# Mutating a minibinder against a calponin-homology domain

The target is a calponin-homology (CH) domain-containing protein from the salmon family, Salmonidae, and the sequence used may be just one domain of it. The binding site is a long loop together with neighboring helical residues.

Target sequence: MLSTLFNGWPVLSPGLLGAVFLRTHKSLESVDPQFTMRRKMEQLREELELMEQLRESIESRLKVALPEDLGSSLMDGVVLCHLANHIRPRSVASIHVPSSAVPKLSMAKCRRNVENFLDACRKMGVPEDKLCLPHHILEEKGMIKVSMTVQALVDETSTKQALFT

Starting minibinder, 76 residues: EIRAEYRDGRLYFIASVRDDDGRLYSLTMYMDEEDGENLARLYAEDEDGDVQEYIFDDVPDNEQFLRDLFEAFINQ

Folding the sequences together gives this model.
């Protein structure tokens, strides 16, 4: 707490060799930082892989290039509704779209698109345990869950295609 | 080519467009109101009779604005 000033300023008292003591005290109260860091990096790597898979699933099918911020580009549900209609035509009958009048949809309209997308996923057979909640898309608070939903949607279509062979 | 028609006192903008694959779509746009909000509905019908609705929210009740909006959709 006491600021120790360097370069012509008083150094904090010699009692602050208790930095050894503070380090010991910290060790008694903290988790191993190296273990926490490795676990965090492992989680980040897994998340990046899922985000790239999500991006590729959408871009390859819709033939579009999505912005770098994938989560914000999906928040209004428009791209996701188009994806559902690509996989099974007429899955989402009505889509609220931005225009010069409304370049950014209201939360209510975003929610409507997102809910219609999720309903289409259910009708196509996405299991409930793979289905994300609307806020995962609308608030960017569960992009892993969104990735799982899209992957399940893609997988369900592939399974049904194989059954018709 | 955009065509304006009145049906039962309501103004419709109508066009036929082709996508890059040459598929023909019939487009129809009109002003509507839902929950006190002015909006434009656009219906795109393909050759198989399948219809997609697009909703443009908060559209001003202005014929020229609606035409410009329809024209922008066609030219995308």
């Amino acid at each position: 707490m006491l600021s120790t000033l360097f370069n012509g300023w008083p150094v904090l008292s010699p009692g602050l060799l208790g930095a050894v003591f503070l380090r010991t005290h910290k060790s008694l109260e903290s988790v191993d930082p190296q273990f926490t860091m490795r676990r965090k990096m492992e989680q980040l790597r897994e998340e990046l892989e899922l985000m790239e898979q999500l991006r590729e699933s959408i871009e390859s099918r819709l033939k579009v290039a999505l912005p770098e911020d994938l989560g914000s580009s999906l928040m209004d549900g428009v791209v996701l509704c188009h994806l559902a209609n690509h996989i099974r035509p007429r899955s989402v009958a009505s889509i609220h779209v931005p225009s010069s009048a409304v370049p950014k949809l209201s939360m209510a309209k975003c929610r409507r698109n997102v809910e219609n997308f999720l309903d289409a996923c259910r009708k196509m057979g996405v299991p409930e345990d793979k289905l994300c909640l609307p806020h995962h898309i609308l608030e960017e608070k569960g992009m892993i869950k969104v990735s799982m939903t899209v992957q399940a949607l893609v997988d369900e279509t592939s399974t049904k295609q194989a059954l018709f062979t | 080519e955009i065509r304006a028609e009145y049906r039962d006192g309501r103004l419709y903008f109508i066009a036929s467009v082709r996508d890059d694959d040459g598929r023909l779509y019939s487009l129809t746009m009109y002003m509507d109101e839902e929950d006190g909000e002015n909006l434009a509905r656009l219906y795109a019908e393909d050759e198989d009779g399948d219809v997609q609705e697009y909703i443009f929210d908060d559209v001003p009740d202005n014929e020229q604005f609606l035409r410009d909006l329809f024209e922008a959709f066609i030219n995308q």

All structures here are computed, and each change in binding reflects a prediction about the interface rather than a measurement.

Initially, the binder's fifth strand lies along the loop, with Glu53 and Ile55 making backbone hydrogen bonds to target Ala93, Ile95 and Val97. On either side, binder Asp50 and Asp57 form salt bridges with target Arg90 and Lys109, respectively. Each design is made from, and compared with, the best so far, called the template.

## Y54E+I55R

Predicted affinity following Y54E+I55R turns out lower. In the template, Tyr54 rests against target His82 and Val97, while Ile55 pairs with the loop backbone and contacts target His96. The mutant docks differently: Glu54 meets target Met41 and forms a salt bridge with Arg45, to which binder Arg55 makes a backbone hydrogen bond. Two charged side chains probably suit the original packing surface poorly. The template stays.

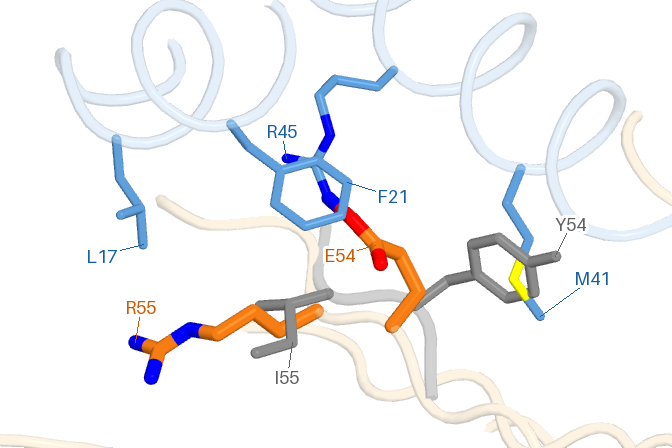
Y54E+I55R near target Leu17, Phe21, Met41 and Arg45, with the old binder overlaid on the new pose (old side chains gray, new ones orange, target residues blue). Only one of the repeated predictions is pictured each time, with dashes for its possible hydrogen bonds; a bond that most other predictions lack is treated as absent in the text.

## Q52Y+D57I

For Q52Y+D57I, the predicted outcome is a large loss of affinity. Binder Gln52 normally hydrogen-bonds to target Asn85 and the backbone of Val92 and Ala93, while binder Asp57 engages target His96 and Lys109. The mutant cannot be placed reliably and is discarded. Losing these polar interactions is a plausible cause, though the mutations' effects cannot be separated.

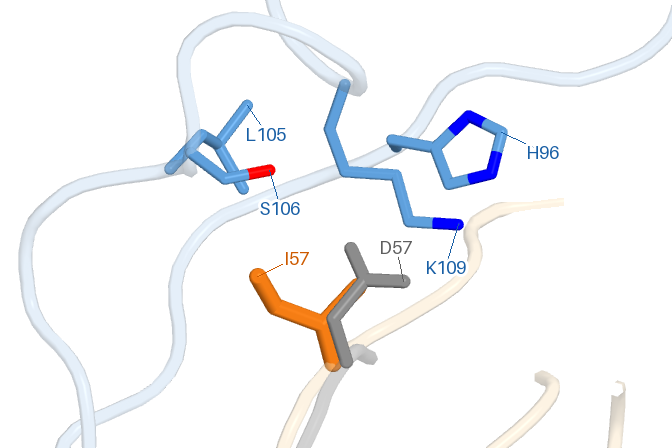
D57I with target His96, Leu105, Ser106 and Lys109.

## V59G

V59G is expected to render the binder far less potent at binding than the template. Val59, in a binder loop, only grazes target Ala101, so its contacts do not explain why the mutant lacks a dependable docking position. Glycine may loosen the loop that follows the binding strand. Valine is retained.

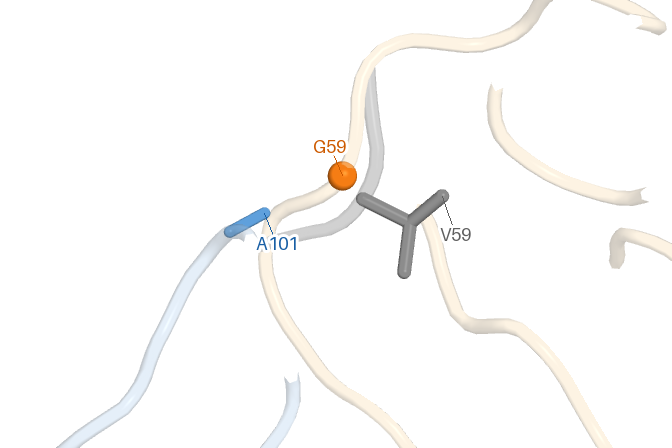
V59G beside target Ala101.

## D58G+L69A

D58G+L69A pushes predicted binding downward. Binder loop residue Asp58 lies against target Val102, whereas glycine only brushes Ala101 and Val102. In the binder's helix, Ala69 loses the faint contact that leucine makes with target Ser99. Binder Asp57 gains packing against target His96, apparently too little to compensate. Neither mutation is kept.

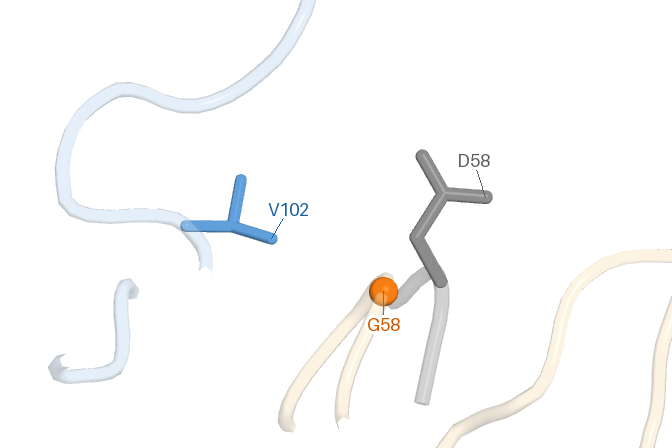
D58G beside target Val102.

## M29I+Q52E

The M29I+Q52E mutant is computed to be affinity-enhancing. Position 29, on the binder's third strand, has no persistent target contact with either side chain. Binder Glu52 keeps the hydrogen bond to target Asn85 but loses those to the Val92 and Ala93 backbone. The contacts therefore do not explain the gain. Added negative charge might suit a site bearing arginine and lysine, or isoleucine might stabilize the binder's sheet. Both mutations enter the template.

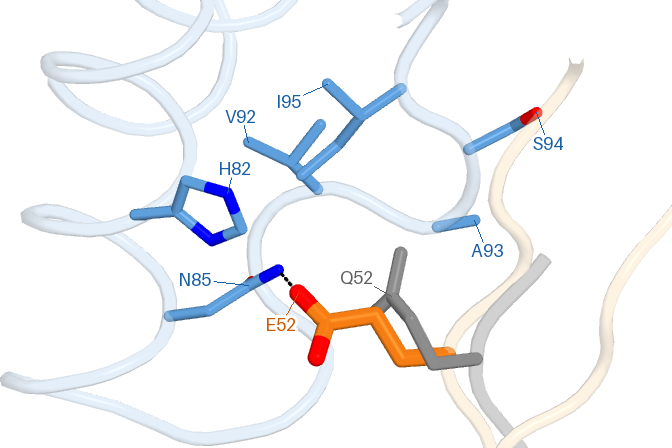
Q52E among target His82, Asn85, Val92, Ala93, Ser94 and Ile95.

## E53H

In the E53H variant, the binder's modelled hold on the target is stronger. Like glutamate, His53 sits against target Ser94 and pairs with the Ile95 backbone, but it gives up hydrogen bonds to Ser94 and the Ala93 backbone. The binder shifts, and its Ile55 now also presses against target Ser94. A better fit may outweigh the lost hydrogen bonds. This design becomes the template.

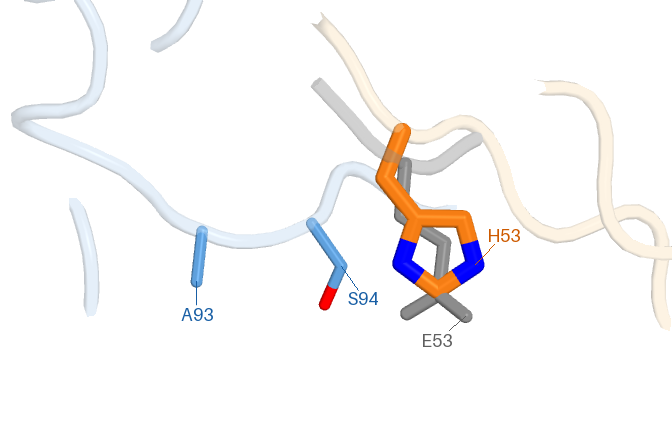
E53H beside target Ala93 and Ser94.

## D57S

Predicted affinity after D57S turns out much lower. Binder Asp57 hydrogen-bonds to target His96 and forms a salt bridge with Lys109, whereas the short, neutral serine only skims these residues and Val102. A new hydrogen bond from binder His53 to target Ser94 does not rescue it. This single mutation suggests that the carboxylate is an anchor, in keeping with the earlier design containing D57I. Asp57 stays.

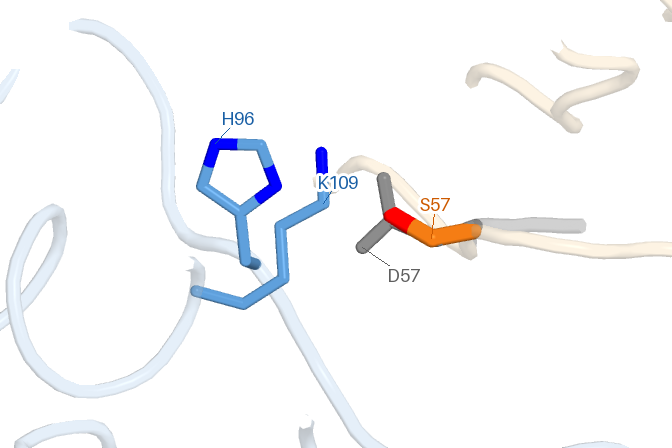
D57S with target His96 and Lys109.

## E52M+H53L

For E52M+H53L, the prediction is a steep loss of affinity. Two hydrophobic residues replace binder Glu52, which bonds to target Asn85, and His53, which lies against target Ser94. No trustworthy complex emerges, and the pair is dropped. Methionine's inability to reproduce the glutamate hydrogen bond may contribute.

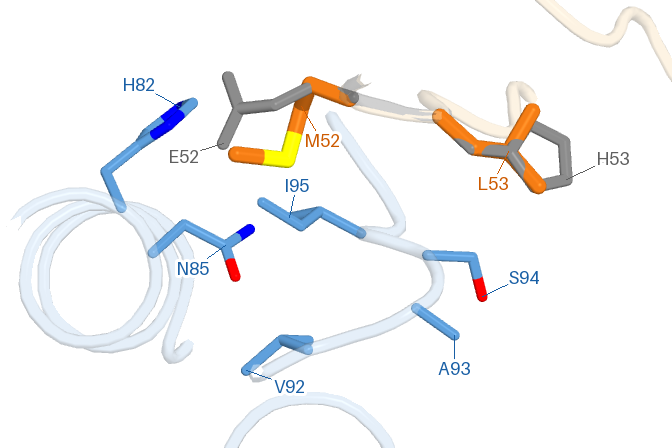
E52M+H53L overlaid on the template's pose, with target His82, Asn85 and Val92 through Ile95.

## E1G+L69E

E1G+L69E is predicted to make the binder more potent at binding than the template. Binder residue 1 makes no lasting target contact before or after. In the binder's helix, Leu69 scarcely reaches target Ser99 and Ser100, but Glu69 packs against Ser99 and hydrogen-bonds to both the side chain and backbone of Ser100. A carboxylate is a good acceptor for hydroxyl and amide groups, which plausibly explains the gain, although E1G is not tested alone. Binder Asp58 meanwhile loses its packing against target Val102. Both mutations are carried forward.

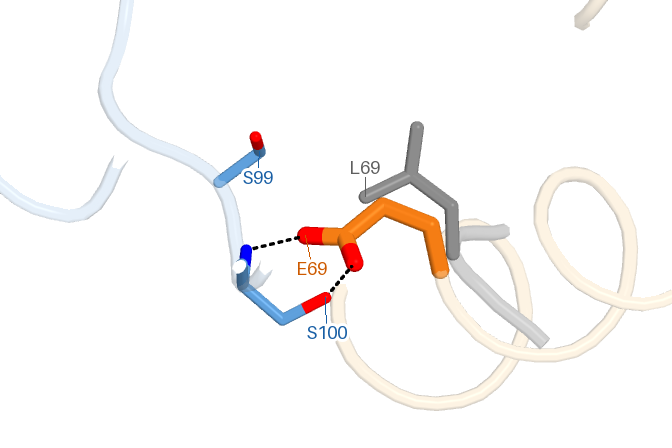
L69E beside target Ser99 and Ser100.

## D58T+E69K

D58T+E69K pushes computed binding sharply downward. Binder Asp58 now has only glancing contact with target Ala101 and Val102, whereas Glu69 bonds to target Ser100. Lysine reverses the charge and cannot accept those hydrogen bonds. This is a likely cause, but the mutant's placement is uncertain and threonine may contribute. The template is unchanged.

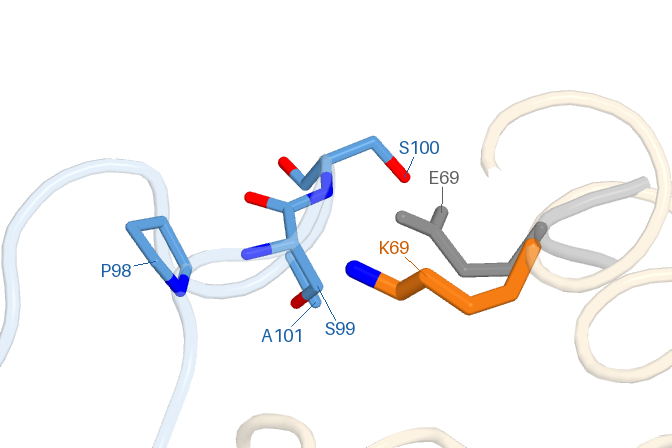
E69K overlaid on the template's pose, with target Pro98, Ser99, Ser100 and Ala101.

## H53L

The H53L mutant is classed by the prediction as affinity-reducing. Leucine preserves both the packing against target Ser94 and the backbone pairing with Ile95, so the contacts offer no clear reason. Polar histidine may be the better neighbor for a serine, and it is retained. The loss is milder than with E52M+H53L on the previous template, hinting that E52M carries its own cost.

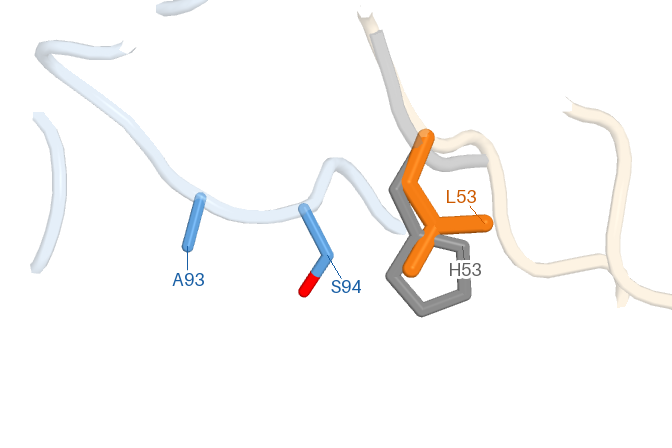
H53L beside target Ala93 and Ser94.

## E69S

In the E69S variant, the binder's predicted grip is much weaker. Ser69 loses glutamate's contacts with target Ser99 and Ser100, and binder Phe65 no longer rests on target Ala101. Serine is polar but probably too short to tether the helix to the target loop. This isolates the importance of Glu69, which stays.

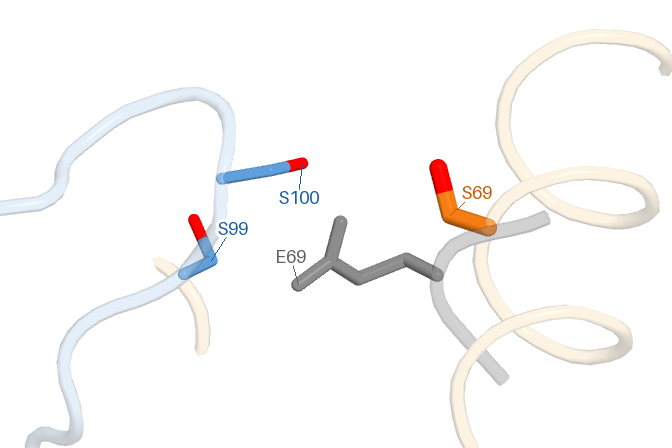
E69S beside target Ser99 and Ser100.

## H53F+I55V

Modelled affinity following H53F+I55V turns out far lower. Both binder positions keep their backbone hydrogen bonds, and Phe53 still contacts target Ser94. The smaller Val55 retains target His96 but no longer packs against Ser94. That gap, the bulkier nonpolar ring at 53, or both may be responsible. The pair is rejected.

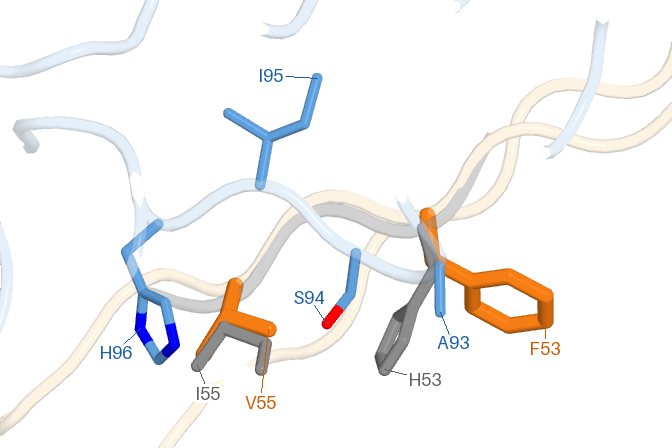
H53F+I55V along target Ala93, Ser94, Ile95 and His96.

## V51I

For V51I, the predicted outcome is essentially no change in affinity. At this position on the binding strand, valine and isoleucine alike make only marginal contact with target Arg90, so the extra carbon seems to have little to do. The template keeps Val51.

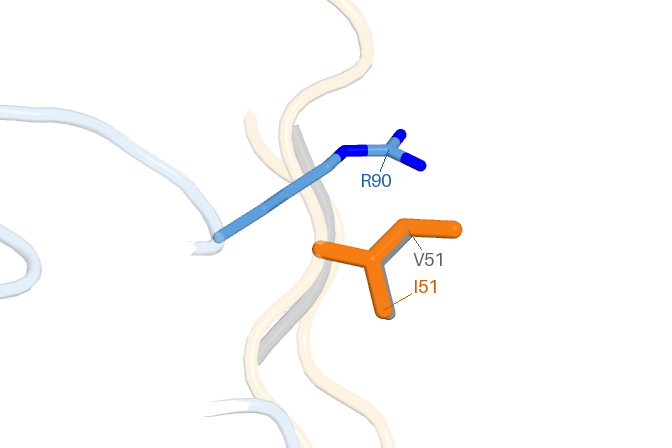
V51I beside target Arg90.

## H53L+I55V

H53L+I55V is expected to leave the binder less potent at binding than the template. Backbone pairing persists and Leu53 contacts target Ser94, which Val55 again fails to pack against. Binder Glu52 gains contact with target Ile95. The loss is broadly like that of H53L alone, leaving the cost of I55V unclear. It is milder than with H53F+I55V, suggesting that position 53 tolerates leucine better than phenylalanine. Neither mutation is adopted.

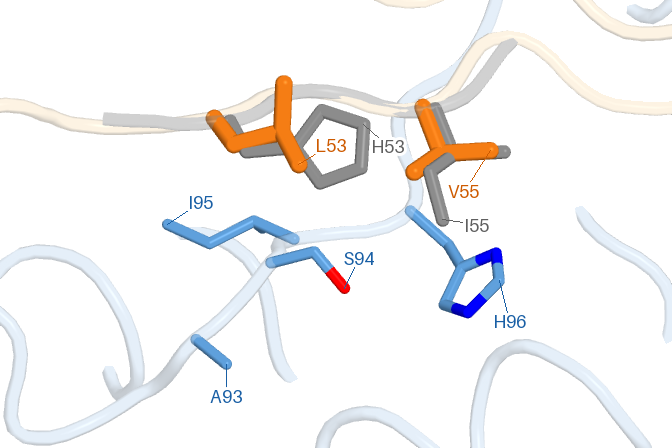
H53L+I55V along target Ala93, Ser94, Ile95 and His96.

## F56L+F65H

F56L+F65H drives predicted binding far downward. In the template, strand residue Phe56 lies against target Val97 and Ser99, and helix residue Phe65 against target Ala101. The mutant has no reliable bound arrangement and is set aside. The smaller leucine and more polar histidine may weaken this packing or the binder's own fold, and either could dominate.

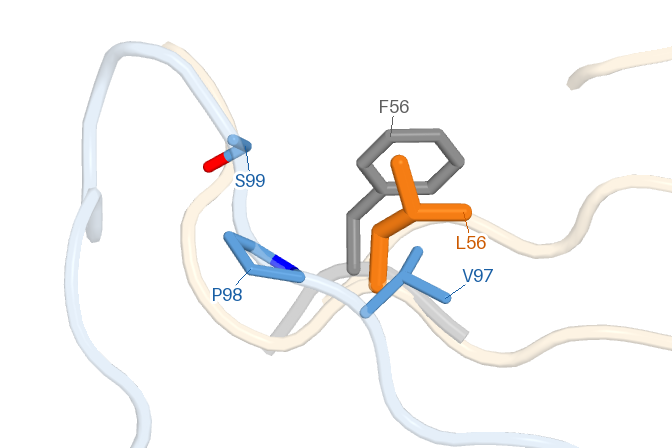
F56L overlaid on the template's pose, with target Val97, Pro98 and Ser99.

## The resulting design and the target's preferences

The best design overall is E1G+M29I+Q52E+E53H+L69E. It is predicted to bind far better than the starting minibinder, with a confidently modelled interface.

Final sequence: GIRAEYRDGRLYFIASVRDDDGRLYSLTIYMDEEDGENLARLYAEDEDGDVEHYIFDDVPDNEQFLRDEFEAFINQ

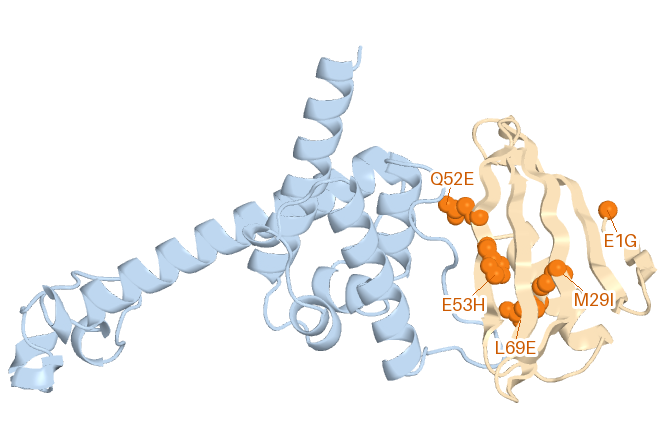
The final complex, with the target pale blue, the binder pale orange and side chains that differ from the start as orange spheres.

The predictions favor a binder strand that pairs with the backbone of target Ile95 and Val97. Histidine is the best residue tried at binder position 53, beside target Ser94. Large nonpolar and aromatic side chains supply the packing: Tyr54 against target His82, Ile95 and Val97, Ile55 against target Ser94 and His96, Phe56 against target Val97 and Ser99, and Phe65 against target Ala101.

Around this center, the predictions favor acidic binder residues. Asp57, facing target His96 and Lys109, and Glu69, reaching target Ser100, have the clearest support. Glu52 bonds to target Asn85, and Asp50, never mutated, pairs with target Arg90. Changes to avoid in the binder are serine at 57 or 69, leucine or phenylalanine at 53, and glycine at 59. Paired mutations also caution against charges at 54 and 55 and against replacing both Phe56 and Phe65.